Replacements in an antibody Fv against a Desulfoluna Ner domain protein

The starting design is an antibody Fv modelled against a Ner winged helix-turn-helix DNA-binding domain-containing protein from Desulfoluna. Nothing here is measured in a lab: the structures and the effect of every replacement are computed predictions.

Target: MTKTSMTKDEIKKDLRAIGLRPIDLAIKAEVSRSMVSHVMAGRYPGSPVRGVIADALKKEPSDIWPPKC

Starting design: VH: QVQLQQSAAELARPGASVKMSCKASGYDFSLYNMHWIKQRPGQGLEWIGYIFPGDGDTEYNQKFRDKTTLTADKSSSTAYMQLSSLTSEDSAVYYCARAEIGSGVLKYWGQGTLVTVSA VL: QAVVTQESALTTSPGETVTLTCRSSTGAVTESNFANWVQEKPDHLFTGLIGGTSTRVPGVPARFSGSLIGDKAALTITGAQTEDEAIYFCALIHNYRWVFGGGTKLTVL

Binder residues are marked HC (heavy chain) or LC (light chain) and numbered sequentially along each chain. Unmarked residues belong to the target.

The Fv covers the helix end from Lys13 to Ile18, the following loop, and a second patch from Leu57 to Lys59. In CDR-H2, HC Asp55 and HC Asp57 form salt bridges with Arg16, while HC Tyr50 and HC Phe52 pack against it. HC Asn33, HC Tyr50, HC Gly102, LC Tyr96 and LC Trp98 hydrogen-bond to the helix backbone, and CDR-L1 lies over the second patch. Each design is compared with the reference, the best design so far.

1. Binding with HC Glu100Gln is predicted to hold. This CDR-H3 position only grazes Ile18 as either acid or amide, so its charge seems to matter little. The starting design remains the reference.

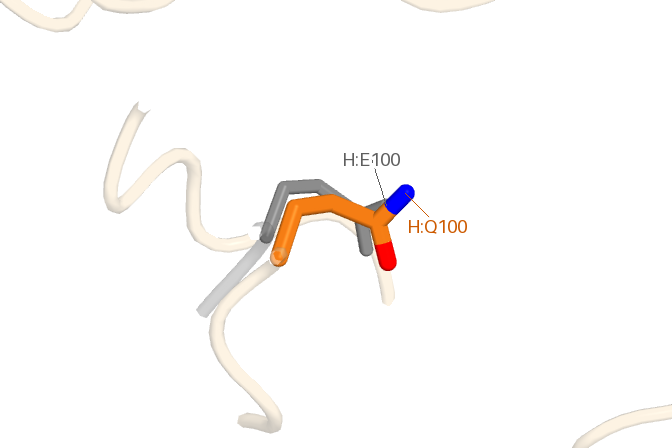
HC Glu100Gln, with the old side chain in gray and the new in orange; target residues, blue in close-ups, are too distant to appear here. Dashes in these pictures mark polar contacts in a single prediction; the discussion ignores those that don't recur across predictions.

2. Swap in HC Asn33Phe/LC Ser32Lys/LC Phe34Thr/LC Tyr96Ser and the predicted result is a far weaker binder. The variant cannot be placed reliably on the target. The replacements remove the HC Asn33 side chain that bonds to the Arg16 backbone, strip aromatic rings from Lys13 and the Ile18/Leu57 surface, and put a positive charge where Lys58 and Lys59 lie. Any could be responsible, and none is kept.

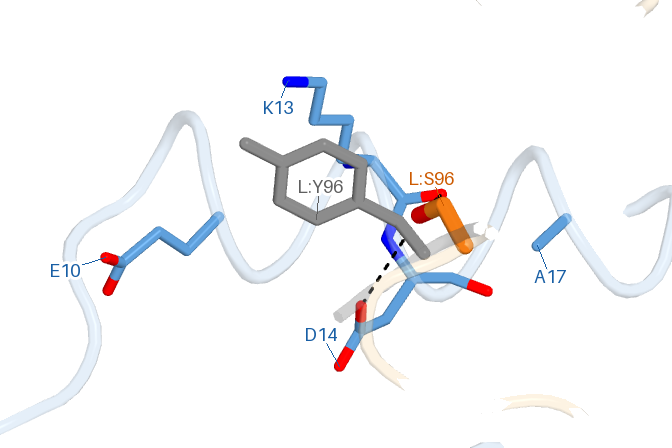
LC Tyr96Ser, shown with Glu10, Lys13, Asp14 and Ala17.

3. If the binder is given HC Asp57Glu, it is expected to bind the target better. The longer acid packs against Arg16 instead of forming a salt bridge. Its extra methylene may fit the arginine better while keeping negative charge nearby, though the contacts alone do not explain the gain. This becomes the reference.

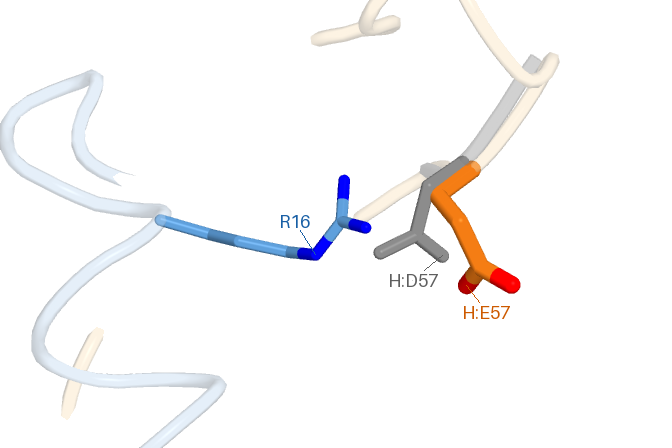
HC Asp57Glu beside Arg16.

4. In terms of predicted binding, LC Thr55Asn leaves the binder on par with the reference. Neither side chain at this CDR-L2 position makes lasting contact with the target. Elsewhere, HC Tyr50 loses its hydrogen bond to the Ala17 backbone at no evident cost. The reference stands.

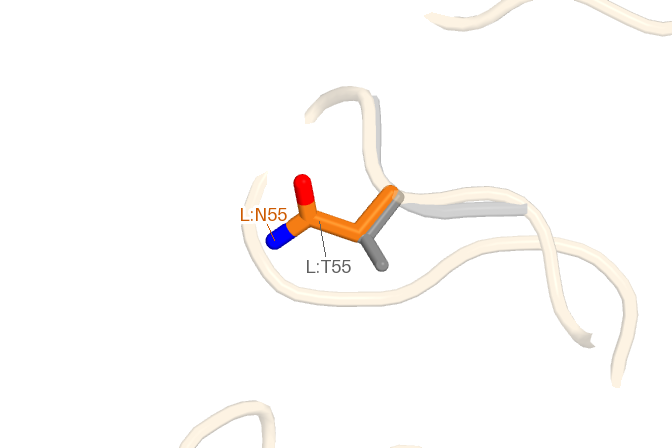
LC Thr55Asn, with no target residue near enough to draw.

5. With the reference as the baseline, HC Glu59Tyr/HC Gly104Tyr sharply lowers predicted affinity. The original residues only brush Lys13 and Ile18, respectively, and the variant has no dependable pose. Two large rings may crowd the interface, or CDR-H3 may need the flexibility of glycine. Both replacements are dropped.

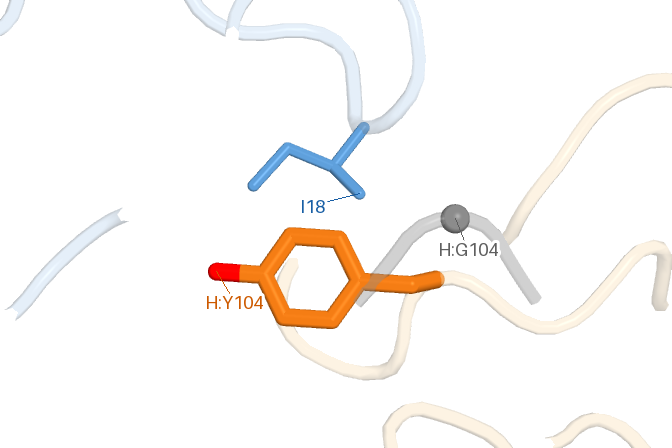
HC Gly104Tyr near Ile18, with the variant laid onto the earlier design's pose.

6. When HC Phe52Ala/LC Glu31Lys is introduced, the modelled complex is tighter. HC Phe52 packs on Arg21 in the reference, whereas alanine just reaches Arg16. LC Lys31 packs on Lys58 as the glutamate does, despite the reversed charge, and LC Tyr96 stops packing on Asp14. These contacts offer no clear reason for the gain, and neither replacement can be credited alone. Both enter the reference.

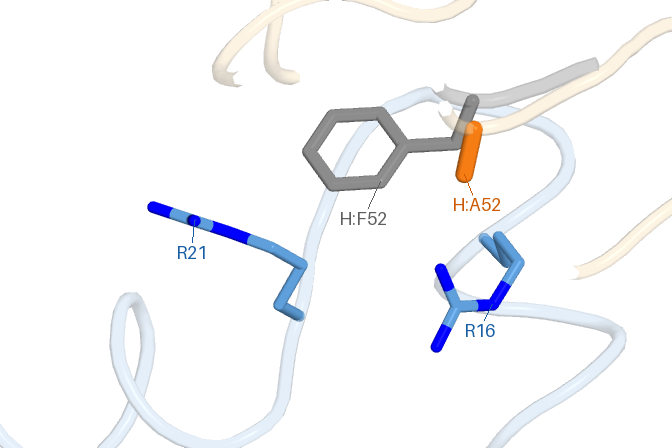
HC Phe52Ala with Arg16 and Arg21.

7. Binding with HC Tyr50Phe/HC Asp55Thr/HC Ile101Leu/LC Phe34Tyr is predicted to worsen greatly. No trustworthy pose emerges. The set removes the HC Asp55 salt bridge to Arg16 and the HC Tyr50 hydroxyl, reshapes the side chain on Leu20, and adds a hydroxyl to the ring against Ile18, Leu57 and Lys58. The lost charge is one plausible cause among several. The reference is unchanged.

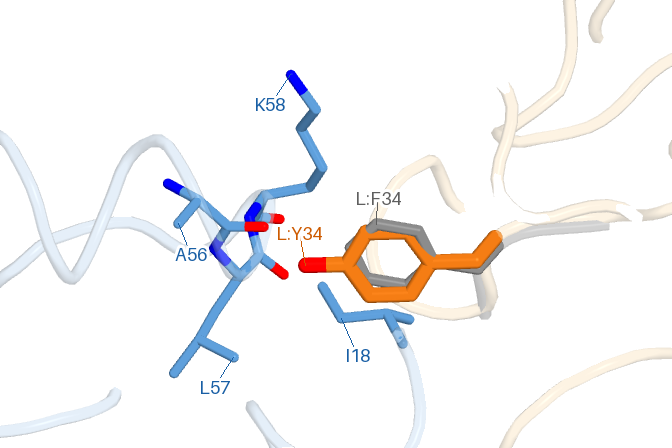
LC Phe34Tyr with Ile18, Ala56, Leu57 and Lys58, the variant laid onto the earlier design's pose.

8. Swap in HC Ala52Asp/HC Ser103Asp/HC Lys107Arg/LC Asn95Lys and the binder is computed to end up stronger. Where alanine hardly meets Arg16, HC Asp52 forms salt bridges with both Arg16 and Arg21. HC Asp103 skims Ile18 as the serine does, HC Arg107 stays clear of the target, and LC Lys95 comes into light contact with Asp14. HC Ile101 no longer packs on Leu20. Pairing an acid with two arginines is the likeliest source of the gain, although it is not isolated. All four are carried forward.

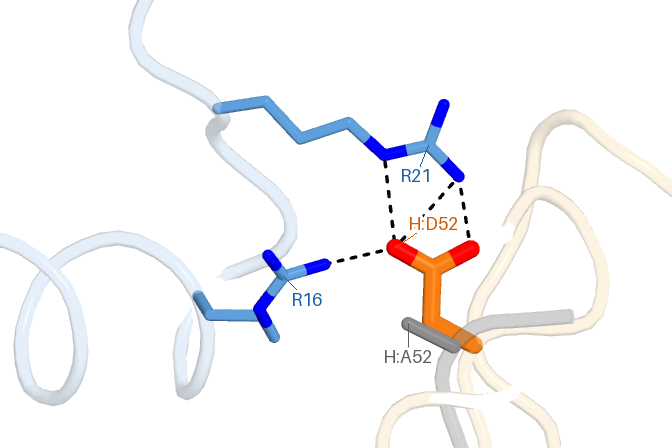
HC Ala52Asp with Arg16 and Arg21.

9. If the binder is given HC Tyr50His/HC Gly54Ser/LC Lys31Arg/LC Ser32Asn, it is expected to bind far worse. The smaller, more polar histidine gives up most of the tyrosine's packing on Arg16 and Ala17. HC Ser54 still only grazes Arg21, and the CDR-L1 pair keeps its contacts with Lys58 and Lys59. The lost packing is the visible suspect, but the others may contribute. None is retained.

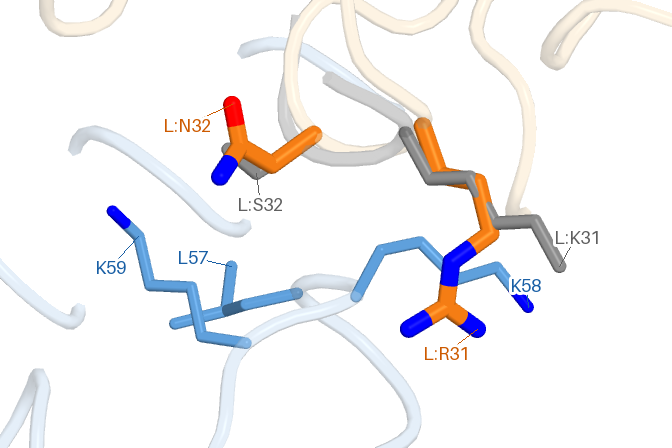
LC Ser32Asn and LC Lys31Arg with Leu57, Lys58 and Lys59.

10. In terms of predicted binding, HC Glu100Thr makes the binder inferior to the reference. Threonine brushes Gly19 as well as Ile18, a change too small to explain the loss. Since glutamine is tolerated in design 1, a short, branched side chain may suit this loop less than a long, flexible one. HC Glu100 stays.

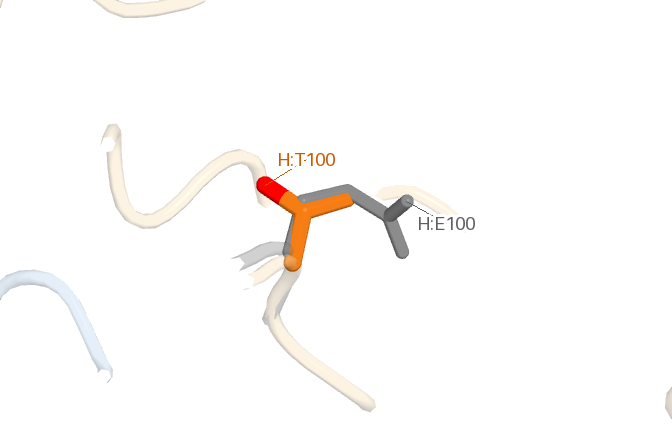
HC Glu100Thr, with no target residue within drawing range.

11. Against the reference, HC Glu100Tyr/HC Gly104Tyr lowers computed affinity by a wide margin. HC Tyr104 packs on Ile18, which the glycine scarcely touches, but HC Tyr100 loses touch with the target and HC Gly102 loses its backbone hydrogen bond to Ile18. The added bulk may distort CDR-H3. Design 5 also contains HC Tyr104, though neither design tests it alone. The pair is discarded.

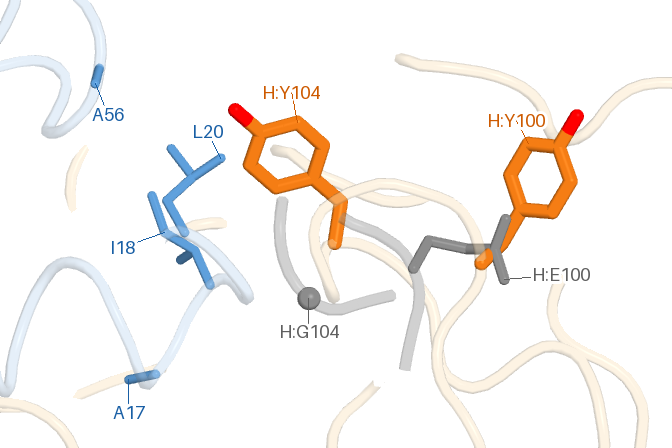
HC Gly104Tyr and HC Glu100Tyr with Ala17, Ile18, Leu20 and Ala56.

12. When HC Ser30Thr/HC Val105Leu is introduced, the predicted complex is about as tight as before. The CDR-H1 residue keeps its hydrogen bond to Arg21, a backbone interaction that an extra methyl need not disturb. HC position 105 has no stable target contact either way. The reference stands.

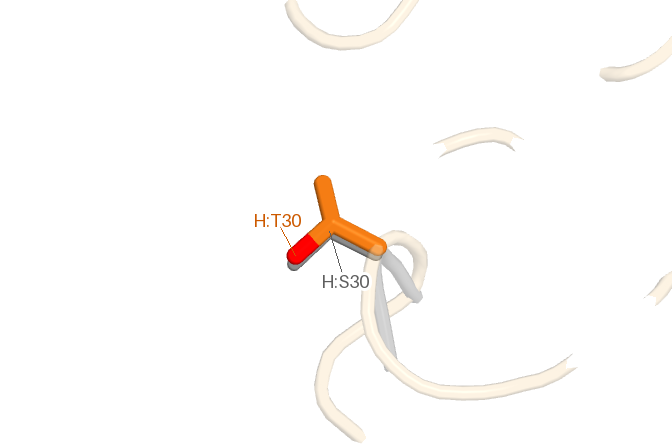
HC Ser30Thr, with no target residue close enough to show.

13. Binding with HC Tyr32Phe/HC Asp52Phe is expected to worsen. The restored HC Phe52 packs on Arg21 but cannot make the two salt bridges, and LC Trp98 loses its hydrogen bond to the Ala17 backbone. HC position 32 stays off the target, so losing the acid is the more probable cause, consistent with design 8. Neither replacement is kept.

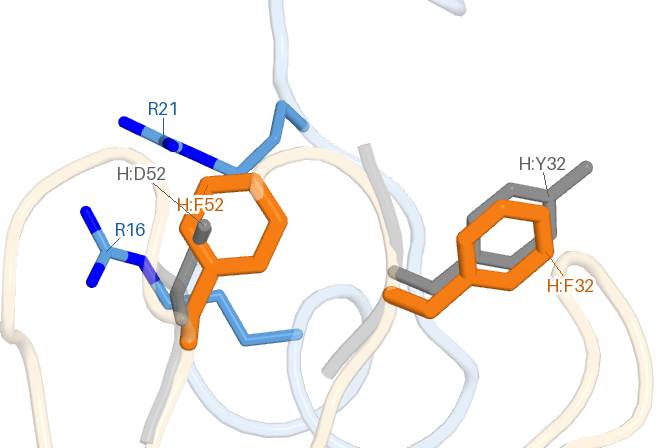
HC Asp52Phe and HC Tyr32Phe with Arg16 and Arg21.

14. Swap in LC Lys95Ser/LC Arg97His and modelled binding is much like that of the reference. Serine grazes Asp14 just as lysine does, and neither residue at LC position 97 engages the target. These two CDR-L3 charges appear dispensable. The reference is unchanged.

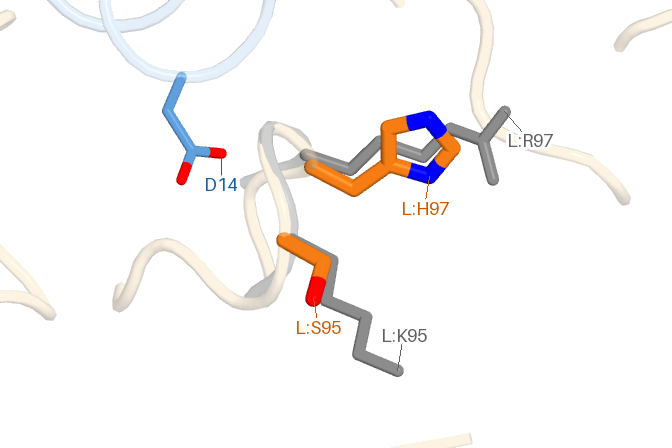
LC Lys95Ser and LC Arg97His with Asp14.

15. If the binder is given HC Asp103Phe, it is predicted to bind much worse. Both side chains barely reach Ile18, so the contacts do not account for the drop. Serine and aspartate are both accommodated here, which suggests that the loop prefers a small polar residue to a large hydrophobic one. HC Asp103 stays.

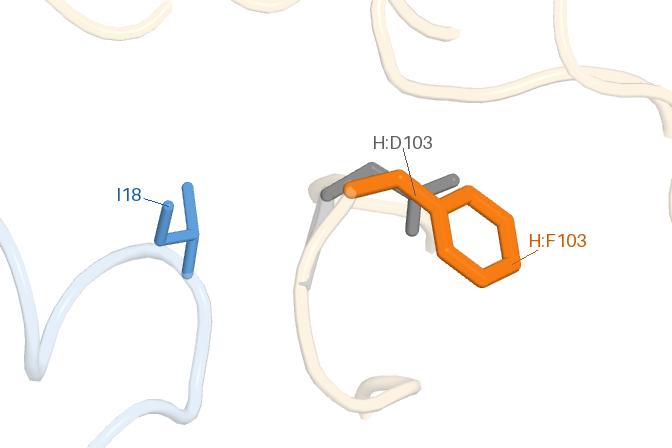
HC Asp103Phe near Ile18.

Design 8 is the best overall, with a confidently modelled interface and predicted binding far better than the start. It carries HC Phe52Asp/HC Asp57Glu/HC Ser103Asp/HC Lys107Arg/LC Glu31Lys/LC Asn95Lys.

Final design: VH: QVQLQQSAAELARPGASVKMSCKASGYDFSLYNMHWIKQRPGQGLEWIGYIDPGDGETEYNQKFRDKTTLTADKSSSTAYMQLSSLTSEDSAVYYCARAEIGDGVLRYWGQGTLVTVSA VL: QAVVTQESALTTSPGETVTLTCRSSTGAVTKSNFANWVQEKPDHLFTGLIGGTSTRVPGVPARFSGSLIGDKAALTITGAQTEDEAIYFCALIHKYRWVFGGGTKLTVL

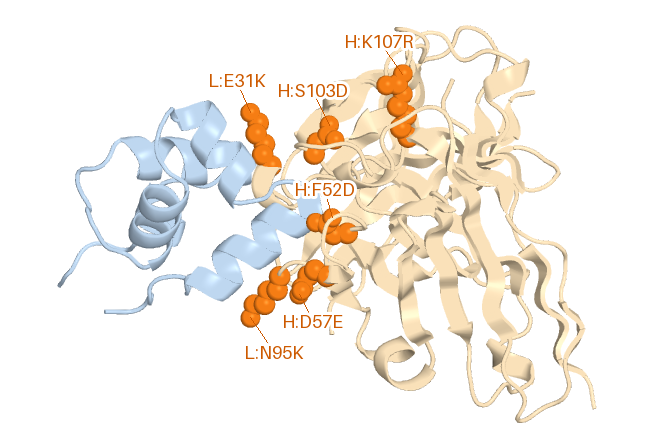
The whole final complex, with the target in pale blue, the binder in pale orange and side chains that differ from the start as orange spheres.

The predictions favor an acidic CDR-H2 facing the target's arginines: HC Asp52 bridging Arg16 and Arg21, HC Asp55 pairing with Arg16, and HC Glu57 lying against it. They also favor keeping aromatic rings at HC Tyr50 on Arg16 and Ala17, LC Phe34 on Ile18, Leu57 and Lys58, and LC Tyr96 on Lys13 and Asp14, although these are only ever replaced in groups. HC Asn33, HC Gly102 and LC Trp98 hold the backbone from Arg16 to Ile18, while LC Lys31 and LC Ser32 cover the Lys58/Lys59 patch.

In CDR-H3, the models prefer a long polar side chain at HC 100, a small polar one at HC 103 and probably glycine at HC 104. The changes to avoid are new aromatic bulk in that loop, loss of the acids facing Arg16 and Arg21, and replacing several packing residues at once.